# Side-chain recognition between a minibinder and a MarR family regulator

Target sequence: MQQMEQPIGGVVKCLSNQIRRHLDAAASEAGLVELTGTQGMILHYLLRNEGRCLTQRDVEQRFQLRGATLSRLFQRMEAAGLLERRAVSHDQRCKQLLPTDKARAMHVQFVSCLDETDHLLRQGISPEDEAVFRAVCLKMLDNLLQRDHENDPAAR

Starting binder sequence: SARELLRDLLSSLLIIFYRLARSGREGAISDDDEAEAFRIFERAEDGDLDDEEIEELIRRLERILARIFRRASS

The predicted pose of the binder on its target:
């Protein structure tokens, strides 16, 4: 009995489900507040650009969004204690966007959870096996996308 | 279901954004792809998606993820 006849898709789905369960449990234990996807992306943008004076106009241009949409997002983030806006010099109409200490702490906790999970997944796996795994995964993805390209004229 | 797949892809993309930033591989995500991902998140958060819209968002996310995986492997 040298092999298990299990579909590759089933193996991948099982692994994906277990990773998600692990991350959800870690986030729950850390008491992380529900952060929407757009809030997370805004915080990520602001945090990687610390040292620059970023305003609403910068975010509008970066993500190609309407000002009204961003105004609502920023108000919700301010109410949740994730963001503050500070007047730039003496210009009360131009406000710098700054993540709060709470938002920084949430970012650190989230990244730490991701790092711990990734470390656990790599345990006992050589760099050579990891490289093969990545290459095989890319080949499987290519096989599926080539089929979709042939069936989807818009993708050409 | 297609709604569950969309949720899974959005979660995966957010995790990838944070991981690539941490590892210094942010270049694997182009500015255009990040902006498109934001608009997909925003549309999904607004709600009232029909099946056709869900499938279109899935196709867009899959293309973004494929580009990221290829660039991150270089």
């Amino acid at each position: 009995m040298q092999q298990m006849e299990q579909p590759i898709g089933g193996v991948v789905k099982c692994l994906s489900n277990q990773i998600r369960r692990h991350l959800d449990a870690a986030a729950s234990e850390a008491g992380l507040v529900e952060l929407t996807g757009t809030q997370g992306m805004i915080l990520h943008y602001l945090l990687r650009n610390e040292g620059r004076c970023l305003t609403q106009r910068d975010v509008e241009q970066r993500f190609q969004l309407r000002g009204a949409t961003l105004s609502r997002l920023f108000q919700r983030m301010e109410a949740a204690g994730l963001l503050e806006r500070r007047a730039v010099s003496h210009d009360q109409r131009c406000k710098q966007l700054l993540p709060t200490d709470k938002a920084r702490a949430m970012h650190v906790q989230f990244v730490s959870c991701l790092d711990e999970t990734d470390h656990l997944l790599r345990q006992g796996i050589s760099p050579e096996d990891e490289a093969v795994f990545r290459a095989v995964c890319l080949k499987m993805l290519d096989n599926l996308l080539q089929r979709d390209h042939e069936n989807d004229p818009a993708a050409r | 279901s297609a709604r569950e797949l969309l949720r899974d892809l959005l979660s995966s993309l957010l995790i990838i954004f944070y991981r690539l930033a941490r590892s210094g591989r942010e270049g694997a995500i182009s500015d255009d792809d990040e902006a498109e991902a934001f608009r997909i998140f925003e549309r999904a958060e607004d709600g009232d998606l029909d099946d056709e819209e869900i499938e279109e968002l899935i196709r867009r996310l899959e293309r973004i993820l494929a580009r990221i995986f290829r660039r991150a492997s270089s």

The target was a MarR family winged helix-turn-helix transcriptional regulator from Faecousia, and the binder was a helical protein of 74 residues. No binder was made or assayed; all structures and binding effects are predictions.

The site centered on the target's G37 to H44 stretch and neighboring R62 to L65. The binder's second helix lay against both, setting F38 among largely nonpolar side chains. Its first helix reached the target's R20, M41 and H107 to D118 region, and its third met L138 and D142. Each trial altered the parent sequence, the best design up to that point.

## Trial 1. R59Y

R59Y, placed in the parent sequence, appeared inconsequential for predicted binding and was not kept. The arginine, on the binder's third helix, had no lasting target contact, and tyrosine only grazed the target's D152.

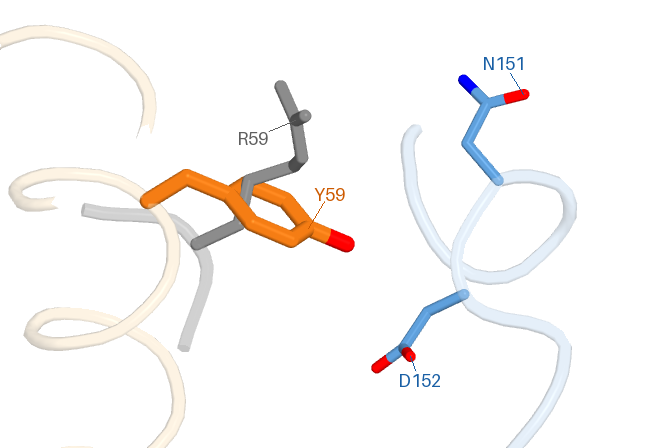
R59Y near target N151 and D152, with the old side chain gray, the new one orange and target residues blue. The close-ups each come from a single predicted structure, whose polar contacts are dashed; a bond that most other predictions lack is treated as absent in the text.

## Trial 2. R19G/D31E/F38L

The R19G/D31E/F38L variant performed better in the model and became the parent sequence. Glycine in the first helix gave up salt bridges to the target's D115 and D118 but ended a like-charge approach to R122. In the second helix, E31 still touched the target's R62, without the former salt bridge. L38 kept phenylalanine's contacts with target T38, M41, I42, F63 and L65, losing L73. Relieved repulsion or an easier fit may have helped, but no change could be credited individually.

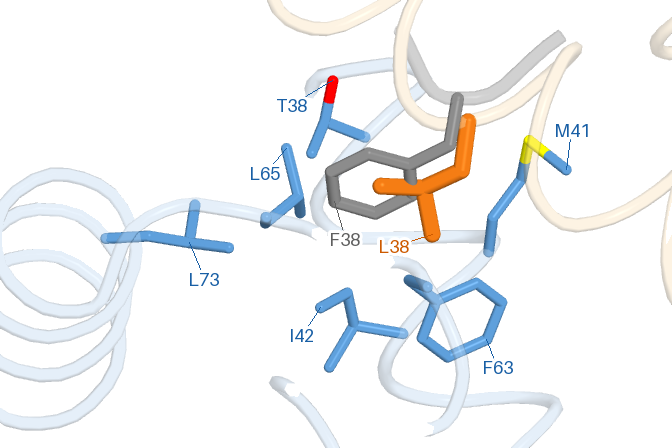
F38L among target T38, M41, I42, F63, L65 and L73.

## Trial 3. F17S/L38Y/R39D

F17S/L38Y/R39D was predicted to fall far behind the parent sequence and was discarded. Serine lost the first helix's aromatic packing on target M41 and H44. Aspartate lost R39's hydrogen bond to the backbone of target F63. Y38 retained leucine's contacts and added a hydrogen bond to the target's M41 backbone, evidently too little compensation.

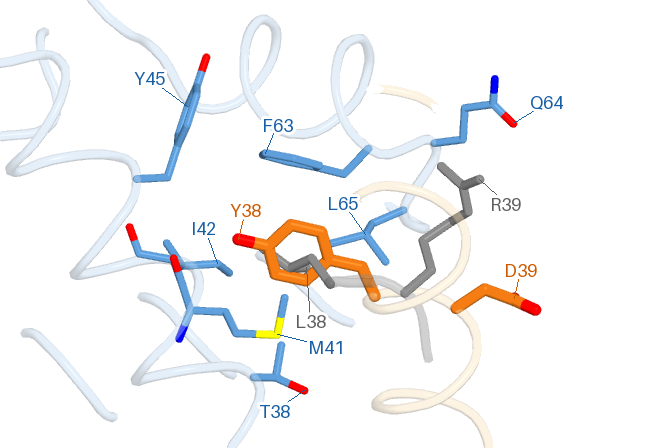
L38Y and R39D beside target T38, M41, I42, F63, Q64 and L65.

## Trial 4. E34W/L38V/R39T

E34W/L38V/R39T was strongly unfavorable to modelled binding and was dropped. Tryptophan in the second helix packed on target M41, R62 and F63 but sacrificed salt bridges to R48 and R62. The shorter valine no longer reached target T38 or I42, and threonine lost the bond to F63. Any of these losses could have contributed.

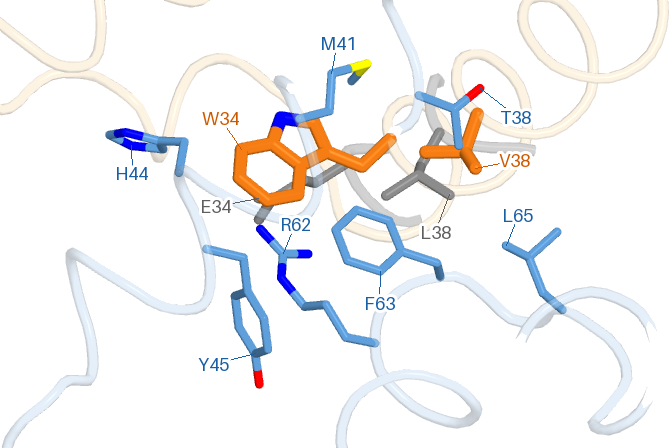
L38V and E34W near target T38, M41, R62, F63 and L65.

## Trial 5. R22P/L38I/R39A

The R22P/L38I/R39A variant performed worse than the parent sequence in the prediction and was not retained. Proline kept contact with target V111 but lost the salt bridge to D115, and may have strained the first helix. Isoleucine lost target T38, while alanine left position 39 without a steady partner.

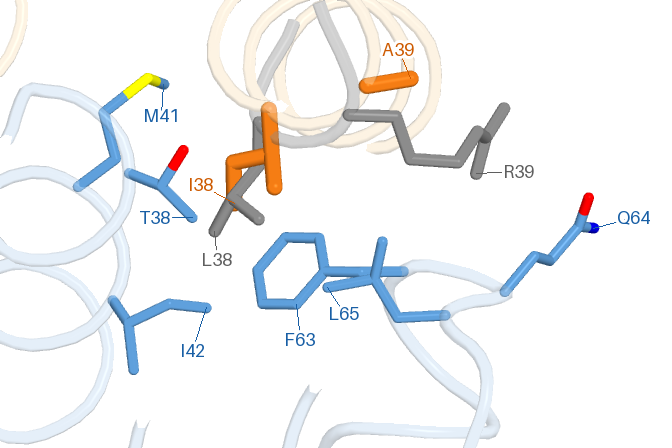
L38I and R39A beside target T38, M41, I42, F63, Q64 and L65.

## Trial 6. L14F/R22Q/A37Q

L14F/R22Q/A37Q was expected to come out far behind, so the parent sequence stood. F14, in the first helix, extended leucine's contact with target G37 to G40 and F110, and Q37, in the second, packed more closely on M41. Neutral Q22 lost the salt bridge to target D115. That loss, or crowding by the larger side chains, may have outweighed the added packing.

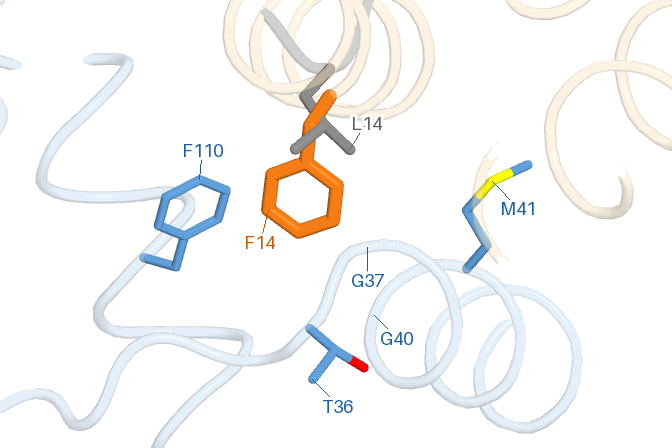
L14F against target T36, G37, G40, M41 and F110.

## Trial 7. E31L/R39Q/F69W

E31L/R39Q/F69W made little difference to predicted binding and was not adopted. L31 still bonded to target R62 through its own backbone, and tryptophan in the third helix added target C137 to the existing L138 and L141 contacts. Glutamine preserved the hydrogen bond to target F63, suggesting that position 39 needed a long donor more than a positive charge.

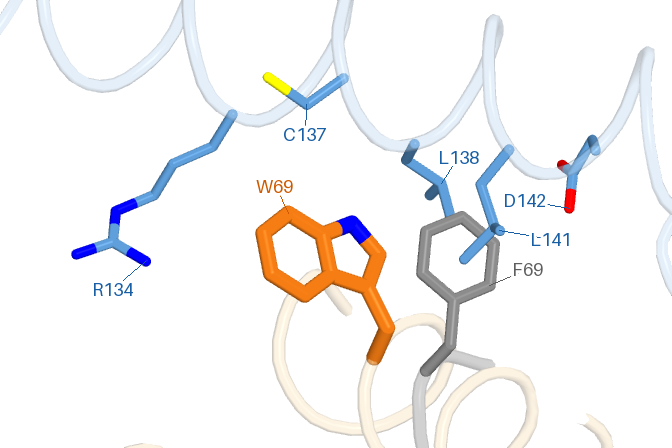
F69W beside target R134, C137, L138, L141 and D142.

## Trial 8. E31W/R39L/E42Y

The E31W/R39L/E42Y variant performed far worse in the model and was set aside. W31 maintained the contacts with target R62. Y42, in the second helix, gained packing on target L65 and a hydrogen bond to T69, but lost its backbone bond to T38. Leucine could not replace R39's bond to target F63, a plausible part of the decline.

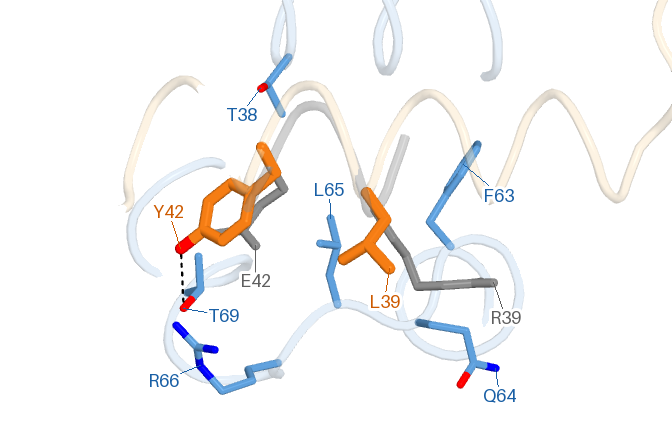
E42Y and R39L near target T38, F63, Q64, L65 and T69.

## Trial 9. L13F

L13F was predicted to come out ahead, and it entered the parent sequence. This first-helix leucine had made no steady target contact, whereas phenylalanine reached M41, whose flexible, sulfur-containing side chain suits aromatic rings. The binder's L14 also gained packing on M41, and Y18 bonded to its backbone. Fuller enclosure of the methionine probably explained the gain, despite the binder's L38 losing contact with target I42.

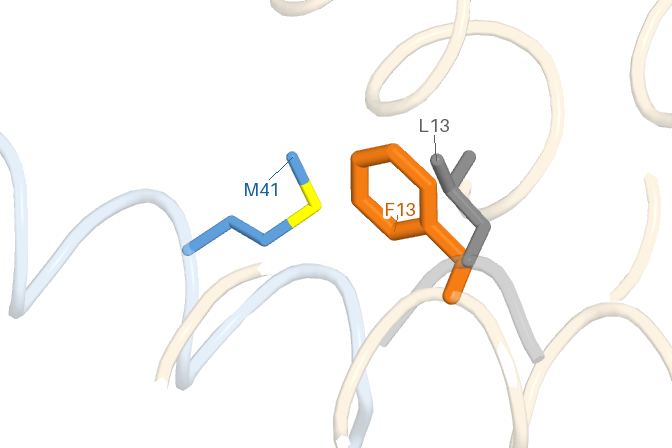
L13F beside target M41.

## Trial 10. I15T

I15T seemed neutral for computed binding and was not kept. Isoleucine in the first helix had packed on target L23; the smaller, more polar threonine merely brushed L23 and L114. This nonpolar contact apparently contributed little.

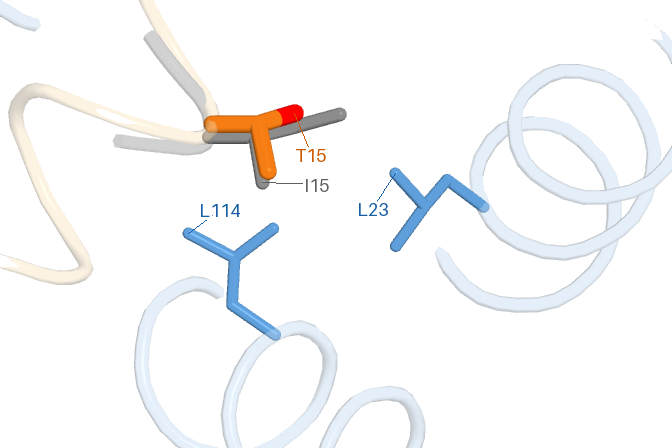
I15T near target L23 and L114.

## Trial 11. R39L

The R39L variant performed worse in the prediction, and arginine stayed. Leucine still packed on target Q64 and L65 but had no side-chain donor for the F63 backbone. Made alone, this change pointed to the hydrogen bond as arginine's main contribution, consistent with the earlier tolerance of glutamine.

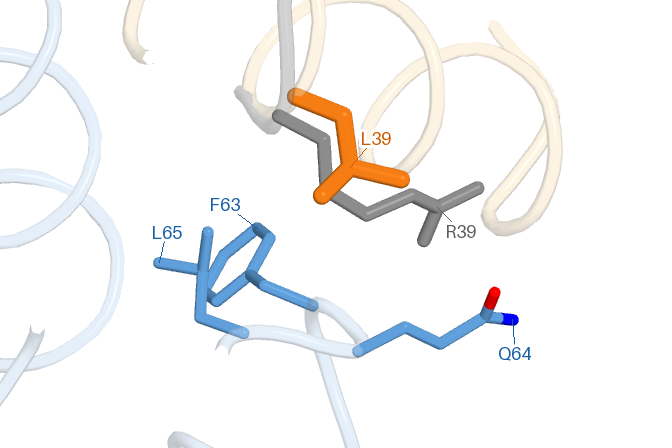
R39L beside target F63, Q64 and L65.

## Trial 12. E42F

E42F was expected to finish level with the parent sequence and was not adopted. Glutamate had touched target T69 and bonded to T38 through its own backbone. Phenylalanine lost that bond while packing across target T38, L65, T69, L70 and L73. The gain and loss may have offset each other.

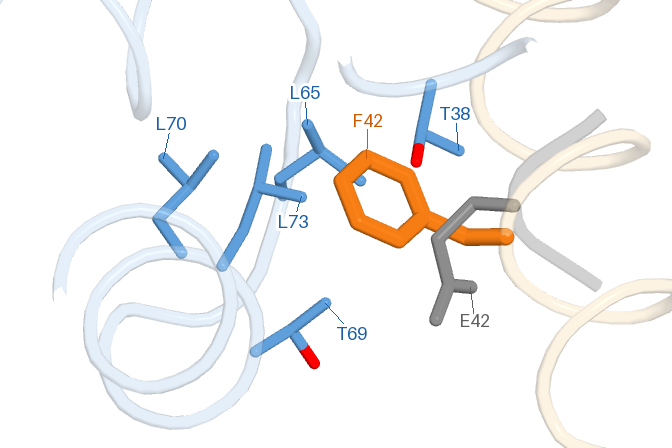
E42F against target T38, L65, T69, L70 and L73.

## Trial 13. F17S

F17S was unfavorable to predicted binding, so phenylalanine remained. Serine lost the packing on target M41 and scarcely reached H44. The binder's L14 and Y18 also lost their links to M41, suggesting that the ring supported its neighbors as well as covering the target.

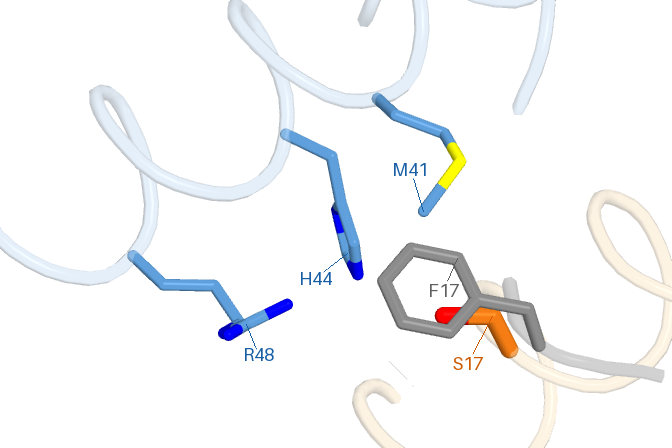
F17S near target M41, H44 and R48.

## Trial 14. L9A/R25L/E42F

The L9A/R25L/E42F variant performed on par with the parent sequence in the model and was not retained. Position 9 in the first helix and position 25 in the following loop had no stable target contact before or after. F42 again spread over target T38, L65, T69 and L73 without a predicted advantage.

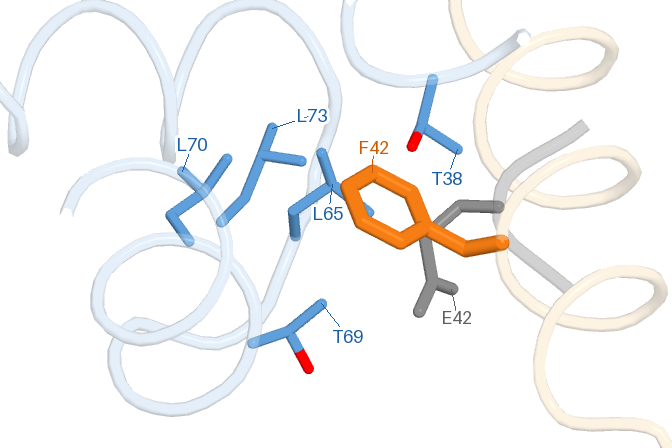
E42F among target T38, L65, T69, L70 and L73.

## Trial 15. E31R

E31R was predicted to come out level, and glutamate was kept. Arginine brought a like charge near target R62 yet preserved the packing and backbone hydrogen bond. Every residue tried here made that bond, which may explain the tolerance of charge reversal.

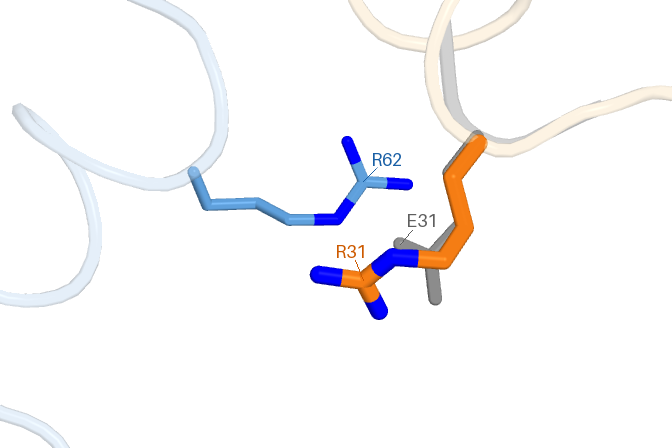
E31R beside target R62.

## Trial 16. F41I

F41I appeared inconsequential for modelled binding and was not carried forward. Phenylalanine in the second helix had covered target G37 and M41, while isoleucine touched only G37. Not every ring next to the methionine, it seemed, was needed.

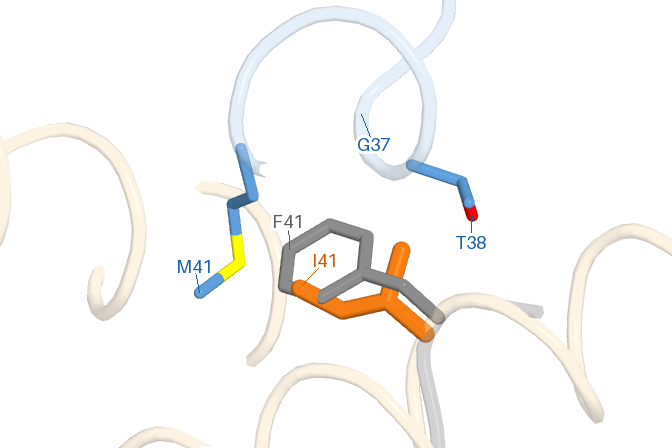
F41I near target G37, T38 and M41.

## Trial 17. D8E

The D8E variant matched the parent sequence in predicted performance, and aspartate stayed. Either acid formed the salt bridge from the first helix to target R20, so the added length was apparently immaterial.

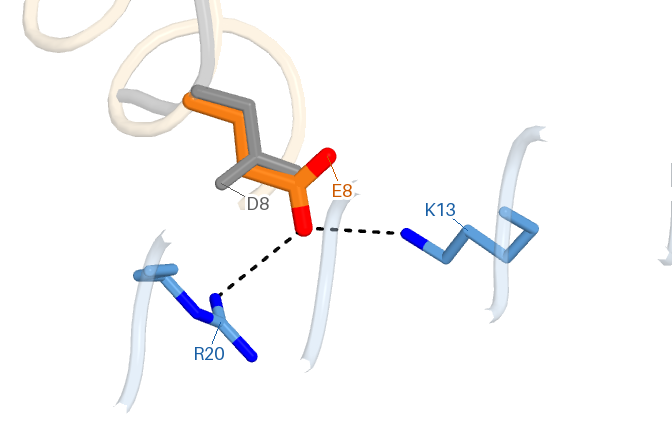
D8E near target K13 and R20.

## The final design and the target's preferences

The best design came from trial 9 and carried L13F/R19G/D31E/F38L. It was predicted to bind far better than the starting design, with a confidently modelled interface.

Final binder sequence: SARELLRDLLSSFLIIFYGLARSGREGAISEDDEAEALRIFERAEDGDLDDEEIEELIRRLERILARIFRRASS

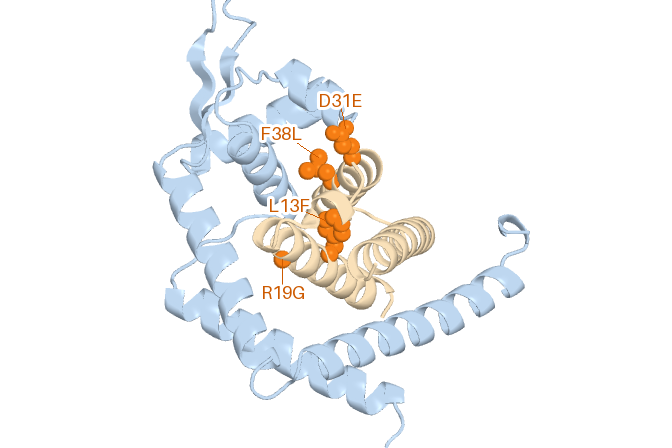
The final complex, with the target pale blue, the binder pale orange and side chains that differ from the start as orange spheres.

The predictions favored aromatic rings at binder positions 13 and 17 around the target's M41, and a long hydrogen-bond donor at 39 for the F63 backbone. Arginine served there, and glutamine appeared acceptable in combination. Y18, never varied, bonded to the target's G40 and M41 backbone and packed on H44, H107, F110 and L114.

Leucine at binder position 38, basic R22 opposite target D115, and acidic E34 opposite target R48 and R62 belonged to the favored pattern. Variants replacing them fared worse, though always with other changes present. Binder positions 15, 31, 41 and 42 tolerated quite different side chains, and either acid served at 8.

The predictions argued against shrinking F17 to serine, removing the donor at 39, or assuming that more bulk meant better binding: added packing alone did not reliably improve a design.